User: What surface does this antibody Fv cover on its target, a crAss001_48 related protein from Enterobacteriaceae?

Target: MQSDLPPHQLRVLEELTQLSEKLEKLNDFINGGNCIFNGLNPEEQKRLRDQAHFMGEYQTVLAQRVAAF

Starting design: VH: EVQLVESGGGLVQPGGSLRLSCAASGFIFRAYQLHWVRQAPGKGLEWVSAIWFLGNSSYYADSVKGRFTISRDNSKNTLYLQMNSLRAEDTAVYYCARVGPDDEPRSRGFYVWGQGTLVTVSS VL: DIQMTQSPSSLSASVGDRVTITCQASQDTSDYLNWYQQKPGKAPKLLIYDADELQTGVPSRFSGSGSGTDFTFTISSLQPEDIATYYCQQSYDYLYTFGQGTKVEIK

A model of the two together, with the target as the first chain:
């Protein structure tokens, strides 16, 4: 079914997949008790949390685009 | 009409297992994040787990990590929560919830809730 | 996890009173803070999203304000049907967390 999509729709699916994998790794780094994360200064911790938040917003929009195919 | 209906709750002994289901209708199921939120009797709301539309990204509260597994079957419009190694503190009403309204993808609240299904973990 | 602390845990007020509930986050949540109403035996209902946005169909006596770590929920004139427990919830990270709840009763 997905292999029948035009190339630009396949690229959206690939982007969503890659984003989801990267976000999961980032969330594990932030929330998994990682000693490197816990040792970062508060400003960098905040930037990483912001990064995870905006990646989640992007993921949501991509998922809605895929649903509209 | 947008609807979520939970089922599968019941009485189970500590160490036992139970699978909850949440049947969805009235919206494009595969487009939405879905979550489980629970509420112990007389207590507040506790977020339990989330699953992204691909089914390959799932997240868990520390209290259930390693014991609970969230999954979805987009062909059946159904969300699941497999609960293993149950403990007395898992006793709660379990709600499934959908993030966001049909027409506002930026909104982040739980816009749609099921009625809940009761899980009781007792000897 | 971002911890959410609500105050007070319960309150009693008269019909017509202004009711204020606060919510404090353990770290910055920007304006990604939501408020829910829950009546006994019912699922929660979303009232306010993104700190100050009123959900469609919610009476204008309900409002929210704040950003970052400090948020306020207000009922400008308490009505009998507003007896419920109210929860804040952050949606800043996808590990959503709720406050402990505030039970609102009529004197």
């Amino acid at each position: 079914m997905q292999s029948d999509l035009p190339p630009h729709q396949l690229r959206v699916l690939e982007e969503l997949t890659q984003l989801s994998e990267k976000l999961e790794k980032l969330n594990d780094f932030i929330n998994g008790g990682n000693c490197i994360f816990n040792g970062l200064n508060p400003e960098e911790q905040k930037r990483l949390r912001d990064q995870a938040h905006f990646m989640g917003e992007y993921q949501t929009v991509l998922a809605q685009r895929v649903a509209a195919f | 009409e947008v609807q979520l209906v939970e089922s599968g709750g019941g009485l189970v002994q500590p160490g036992g297992s139970l699978r909850l289901s949440c049947a969805a209708s009235g919206f494009i199921f595969r487009a939405y994040q879905l979550h489980w939120v629970r509420q112990a009797p007389g207590k507040g709301l506790e977020w339990v787990s989330a699953i992204w539309f691909l089914g390959n990204s799932s997240y868990y509260a520390d209290s259930v990590k390693g014991r609970f597994t969230i999954s979805r079957d987009n062909s059946k419009n159904t969300l699941y929560l497999q609960m293993n190694s149950l403990r007395a503190e898992d006793t709660a009403v379990y709600y499934c919830a959908r993030v966001g309204p049909d027409d506002e993808p930026r909104s982040r609240g739980f816009y749609v809730w099921g009625q809940g299904t009761l899980v009781t973990v007792s000897s | 996890d971002i911890q959410m602390t609500q105050s007070p845990s319960s309150l009693s007020a008269s019909v017509g009173d202004r009711v204020t509930i606060t919510c404090q986050a353990s770290q910055d949540t920007s304006d990604y803070l939501n408020w829910y109403q829950q009546k006994p035996g019912k699922a929660p209902k979303l009232l306010i999203y993104d700190a100050d946005e009123l959900q469609t169909g919610v009476p204008s006596r309900f409002s929210g304000s704040g950003s970052g770590t400090d948020f306020t929920f207000t009922i400008s004139s308490l009505q009998p049907e507003d007896i419920a427990t109210y929860y804040c919830q952050q949606s800043y990270d996808y590990l959503y967390t709720f406050g402990q709840g505030t039970k609102v009763e009529i004197k």

Advisor: It covers a helical surface mixing small and hydrophobic side chains with polar and charged ones. All structures and outcomes here come from computation, not experiment. H: and L: mark the binder's heavy and light chains, each numbered sequentially; target residues have no prefix.

User: How does the mutant H:Y59R+L:Y32L fare?

Advisor: H:Y59 rests against N27, while L:Y32 packs against and hydrogen-bonds to H53. The pair is expected to hurt. No reliable pose emerges, so losing the aromatic rings is only a possible cause.

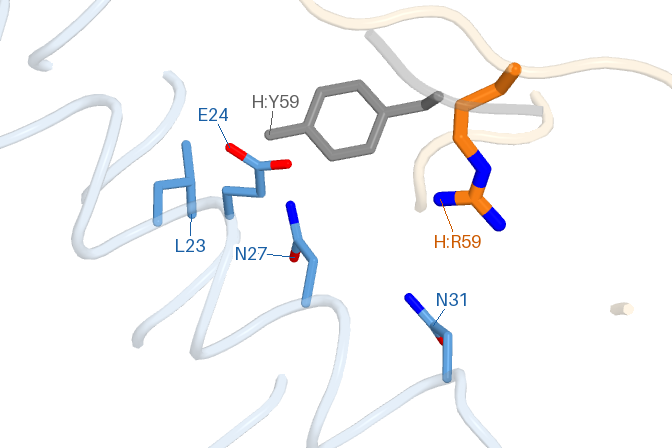
H:Y59R beside L23, E24, N27 and N31, with the old side chain gray, the new one orange and target residues blue. Here and below, any dashes link polar atoms that lie close in one sampled model; some don't hold up in repeat predictions, and the text doesn't count them.

User: What about H:Y59D+L:Y92G?

Advisor: Besides the N27 contact, this alters L:Y92, which lies against R49, D50 and H53 and hydrogen-bonds to the latter two. These edits are expected to hurt. The pose is uncertain, but glycine could hardly replace such a well-connected side chain.

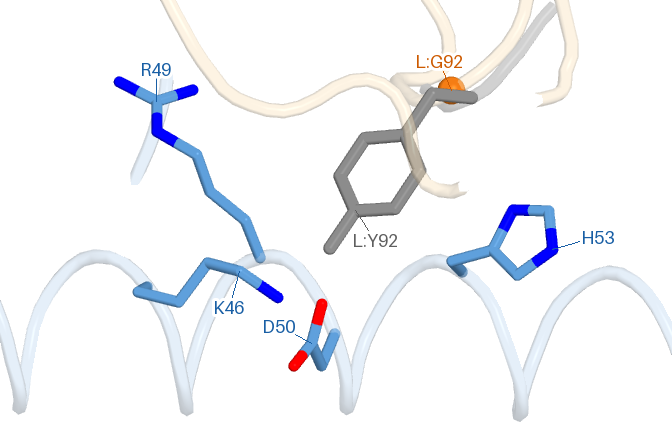
L:Y92G, overlaid on the earlier pose, with K46, R49, D50 and H53.

User: And H:R108K+L:D28L?

Advisor: Both original residues form salt bridges, H:R108 with E57 and L:D28 with K46. Swapping them is expected to hurt, and the model finds no dependable pose. Leucine cannot pair with K46's charge, which may contribute.

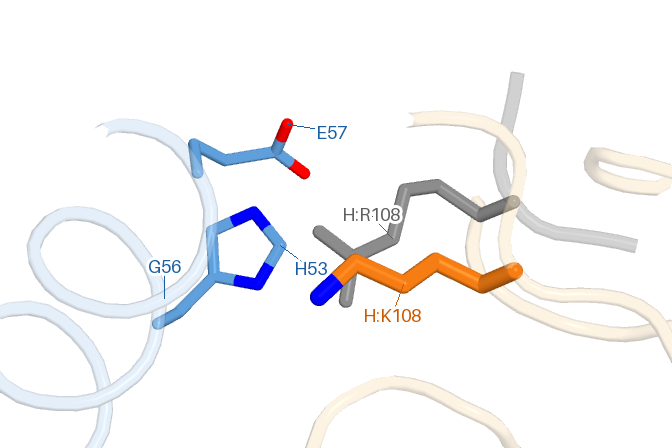
H:R108K with H53, G56 and E57.

User: What does H:W52F+H:F53Y do?

Advisor: H:W52 packs against Q59 and hydrogen-bonds to it; H:F53 touches A63. This mutant is expected to help and becomes the running best. H:F52 keeps only the packing, while H:Y53 spans Q59, T60 and A63 and hydrogen-bonds to T60. That broader coverage may explain the gain, though neither edit is isolated.

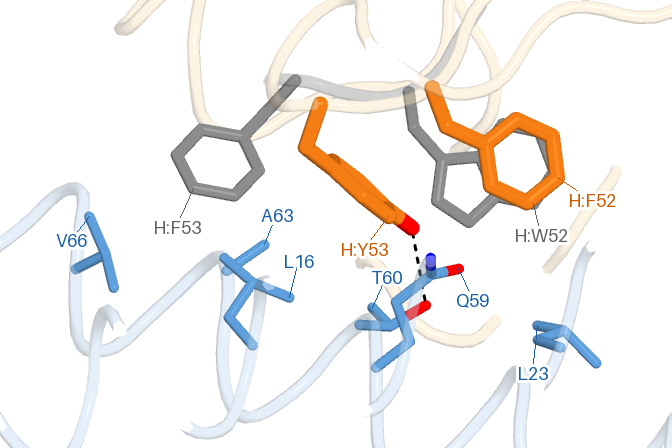
H:W52F+H:F53Y with L16, L23, Q59, T60, A63 and V66.

User: Suppose we add H:R30L+H:A31G?

Advisor: H:R30 lies against A67 and hydrogen-bonds to its backbone; H:A31 grazes A63 and A67. The combination is expected to help, so it is carried forward. H:L30 covers both V66 and A67, while H:G31 stays peripheral. Leucine plausibly suits this nonpolar patch better than a charged side chain.

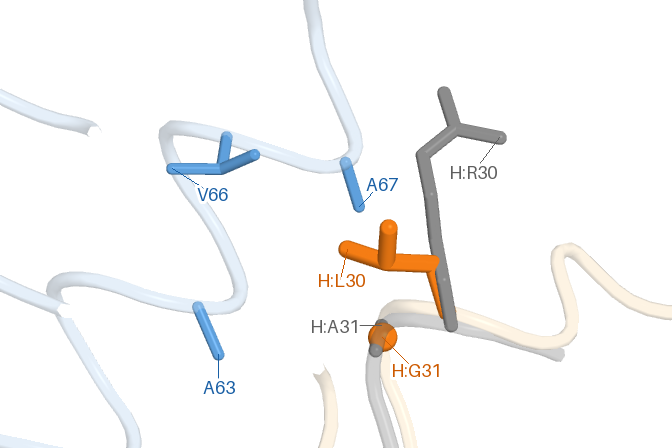
H:R30L+H:A31G with A63, V66 and A67.

User: How about H:G31S+L:Y32G?

Advisor: H:G31 skims A63 and A67, and L:Y32 now packs against H53 and hydrogen-bonds to E57. Together the edits are expected to hurt badly. H:S31 only brushes Q64 and A67, L:G32 makes no lasting contact, and heavy-chain packing on V66 and L13 disappears. Uncovering H53 is a likely contributor.

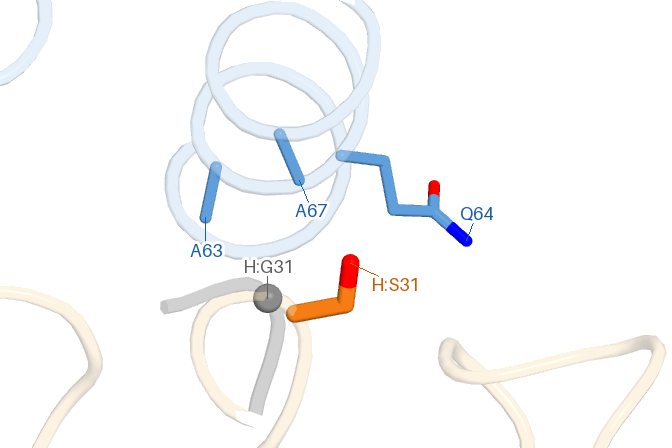
H:G31S with A63, Q64 and A67.

User: What happens with H:L30V+H:Q33F?

Advisor: H:L30 covers V66 and A67, whereas H:Q33 hardly reaches T60. This is expected to hurt severely, and no trustworthy pose results. Valine may be too short, or phenylalanine too bulky.

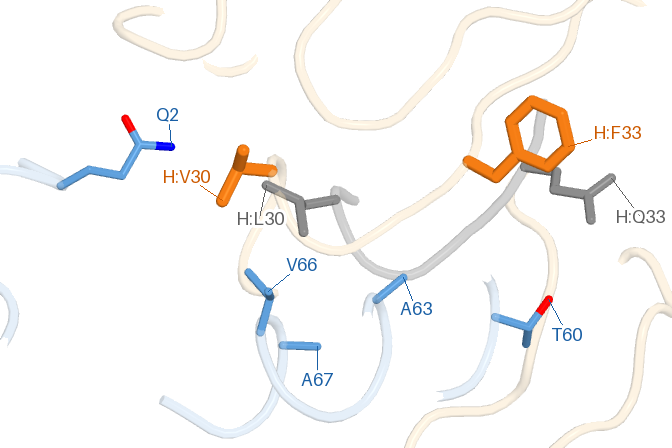
H:L30V+H:Q33F with Q2, T60, A63, V66 and A67.

User: And L:Y32R+L:Y94M?

Advisor: L:Y32 engages H53 and E57; L:Y94 lies across N27 and N31, hydrogen-bonding to N31. The mutant is expected to hurt. L:R32 holds H53 and forms a salt bridge with E57, but L:M94 keeps only N27, and H:R108 loses its hydrogen bonds to H53. Those losses may outweigh the new charge pair.

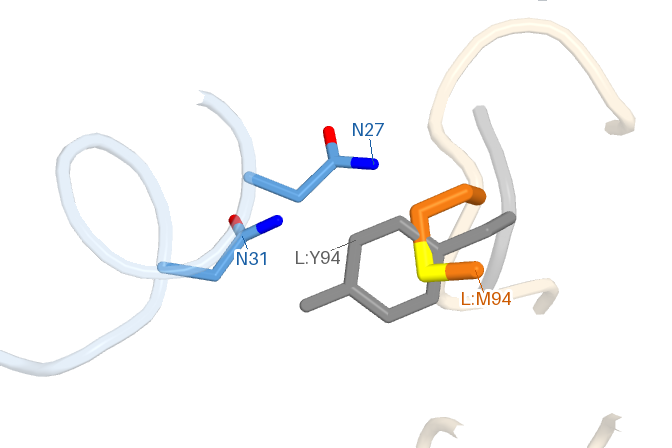
L:Y94M with N27 and N31.

User: What about H:S57N alone?

Advisor: H:S57 sits at the fringe of S20, E24 and Q59. The edit is expected to help and joins the running best. H:N57 packs against S20 and hydrogen-bonds to Q59, and the H:S58 backbone bonds to E24. The longer amide probably reaches polar partners that serine cannot.

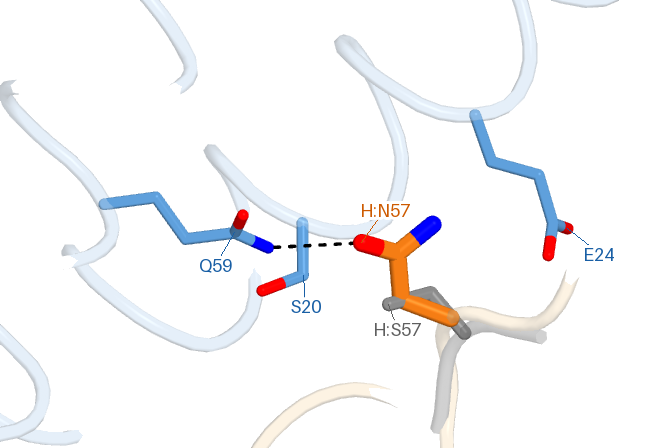
H:S57N with S20, E24 and Q59.

User: And the same substitution in the light chain, L:S30N?

Advisor: L:S30 has no consistent target contact. The edit is expected to make little difference and is not kept. L:N30 merely brushes D50, apparently too distant for a useful bond.

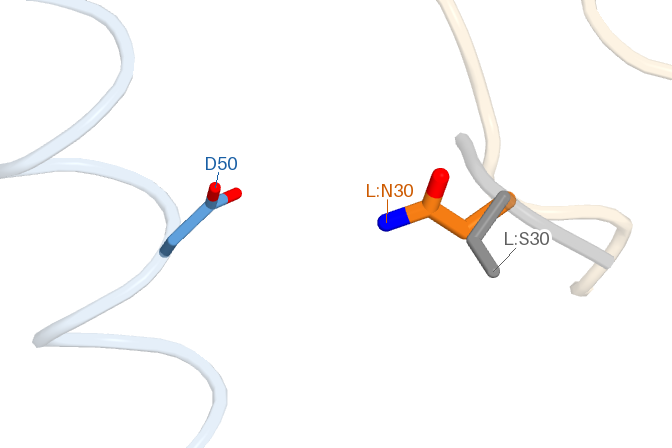
L:S30N with D50.

User: How does H:L54F fare?

Advisor: H:L54 nestles against L13, L16 and T17. Phenylalanine here is expected to hurt greatly. Without a reliable pose the reason is tentative, but a large, rigid ring may not fit where branched leucine does.

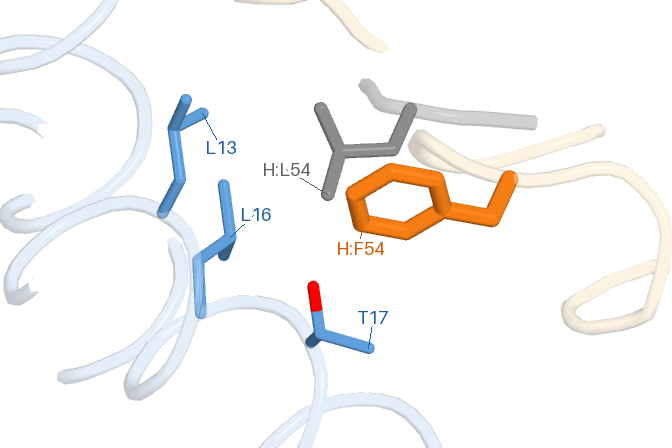
H:L54F with L13, L16 and T17.

User: And combined, as H:Y53F+H:L54F?

Advisor: This also alters H:Y53, which spans Q59, T60 and A63 and bonds to T60. The pair is likewise expected to hurt greatly. H:F53 keeps the packing without the hydrogen bond, while H:F54 touches only L16. Since H:L54F does comparable harm alone, it could account for the result.

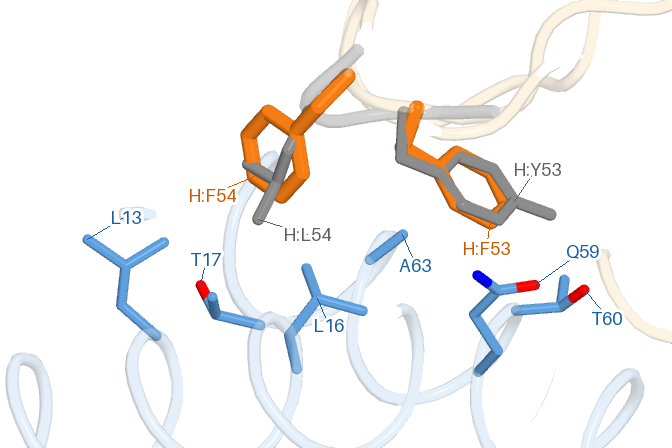
H:Y53F+H:L54F with L13, L16, T17, Q59, T60 and A63.

User: What does H:N56I+H:R108N do?

Advisor: H:N56 hydrogen-bonds to the T17 backbone; H:R108 bonds to H53 and pairs with E57. The change is expected to help, and both edits enter the running best. H:I56 lies along T17, S20 and E21, while H:N108 scarcely reaches its former partners. H:N57 gains hydrogen bonds to E24 and the S20 backbone, and H:Y59 gains one to E24. The closer fit along this helix seems to outweigh the lost salt bridge.

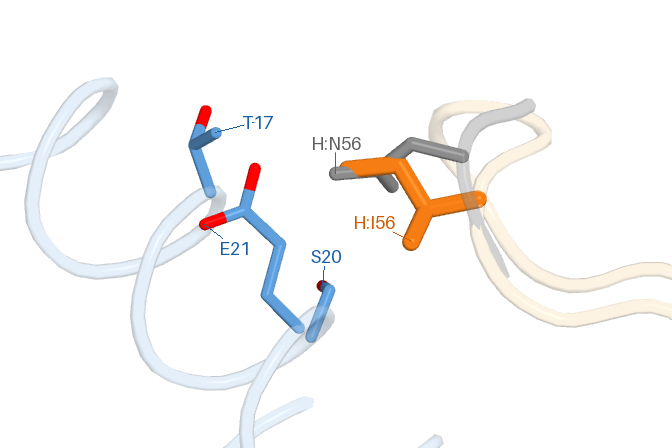
H:N56I with T17, S20 and E21.

User: How about H:I28V+H:Y53N?

Advisor: H:I28 touches A67, and H:Y53 still engages Q59, T60 and A63. This is expected to leave things about level, so the running best stays. H:V28 retains A67, and H:N53 keeps only A63. H:F52 gains packing on L23, perhaps compensating.

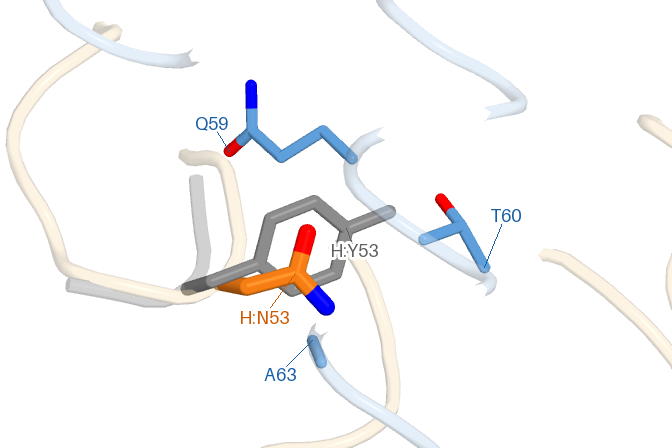
H:Y53N with Q59, T60 and A63.

User: And H:Y53N+L:Y32F?

Advisor: Alongside the same H:Y53 contacts, this affects L:Y32's packing and hydrogen bond with H53. The mutant is expected neither to help nor to hurt and is set aside. H:N53 again touches only A63, while L:F32 packs against H53 and F54. The ring may matter more there than the hydroxyl.

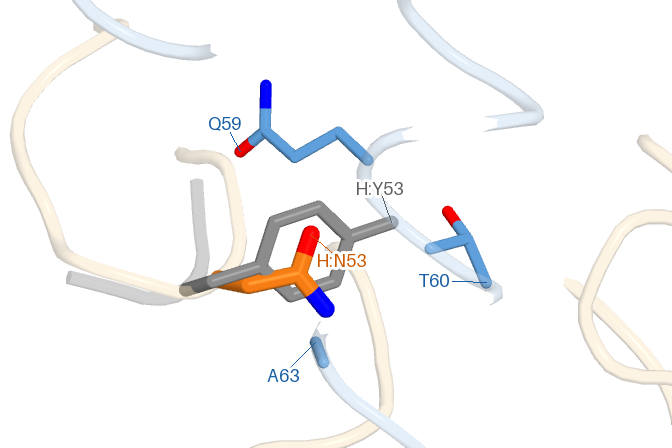
H:Y53N with Q59, T60 and A63.

User: What about H:L34M+H:Y53N?

Advisor: H:L34 has no stable hold on the target, unlike H:Y53 with its Q59, T60 and A63 contacts. No real change is expected, and neither edit is kept. H:M34 stays out of contact, H:N53 touches A63, and H:F52 again picks up L23. These mutants suggest that the T60 hydrogen bond is dispensable.

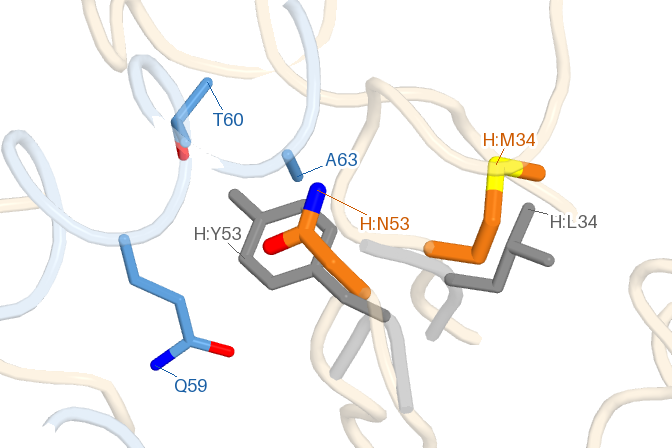
H:L34M+H:Y53N with Q59, T60 and A63.

User: What does H:F52A do?

Advisor: In the running best, H:F52 only grazes L23 and Q59. Trimming it is expected to hurt. H:A52 still brushes Q59, but H:L30 loses A67 and H:Y59 loses its packing on E24. Direct contacts explain little; the ring may brace the binding loops.

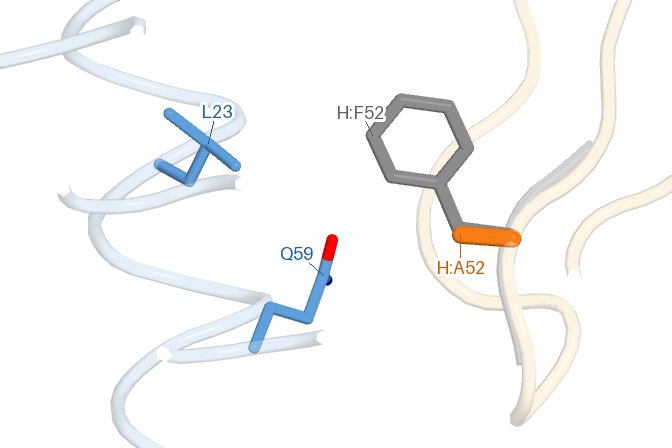
H:F52A with L23 and Q59.

User: And H:Y59M+L:D93A?

Advisor: H:Y59 packs against and hydrogen-bonds to both E24 and N27; L:D93 skims N31. The pair is expected to hurt substantially. H:M59 keeps only its packing on N27, L:A93 loses touch, and H:N57 gives up its bonds to S20 and E24. Disruption of this polar network is the likely cause.

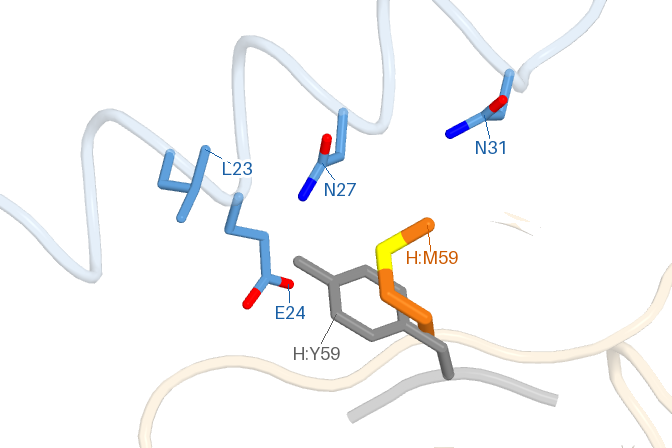
H:Y59M with L23, E24, N27 and N31.

User: Which design comes out best overall?

Advisor: The one carrying H:R30L+H:A31G+H:W52F+H:F53Y+H:N56I+H:S57N+H:R108N. It is predicted to be far better than the start, with a confidently modelled interface.

Final design: VH: EVQLVESGGGLVQPGGSLRLSCAASGFIFLGYQLHWVRQAPGKGLEWVSAIFYLGINSYYADSVKGRFTISRDNSKNTLYLQMNSLRAEDTAVYYCARVGPDDEPRSNGFYVWGQGTLVTVSS VL: DIQMTQSPSSLSASVGDRVTITCQASQDTSDYLNWYQQKPGKAPKLLIYDADELQTGVPSRFSGSGSGTDFTFTISSLQPEDIATYYCQQSYDYLYTFGQGTKVEIK

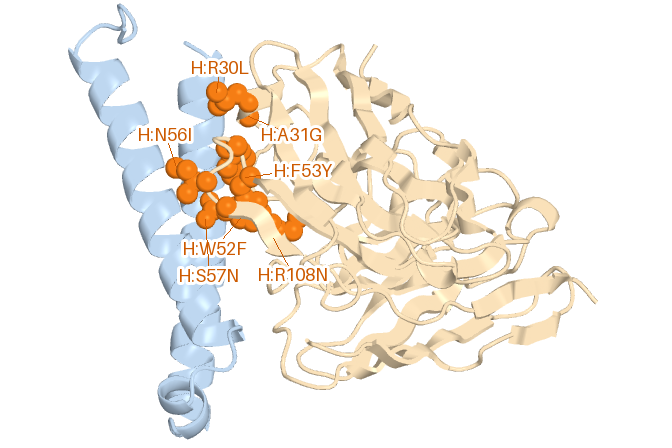
The final complex, with the target pale blue, the binder pale orange and side chains differing from the start as orange spheres.

User: So what does this target want from a binder?

Advisor: The predictions favor aliphatic side chains against the helices: H:L54 on L13, L16 and T17, H:I56 along T17, S20 and E21, and H:L30 on V66 and A67. They favor hydrogen-bonding residues around E24, N27 and Q59, supplied by H:N57 and H:Y59, with an aromatic ring at H:52.

On the light chain, they favor keeping a ring at L:32 against H53, L:Y92 by R49, D50 and H53, L:Y94 by N27 and N31, and acidic L:D28 opposite K46, although these positions are only tested in pairs. H:53 tolerates asparagine, and the H:108 salt bridge appears optional.

The clearest things to avoid are phenylalanine at H:54 and alanine at H:52. Every mutant that replaces H:Y59 or removes the ring at L:32 is also expected to hurt, though each carries a second edit.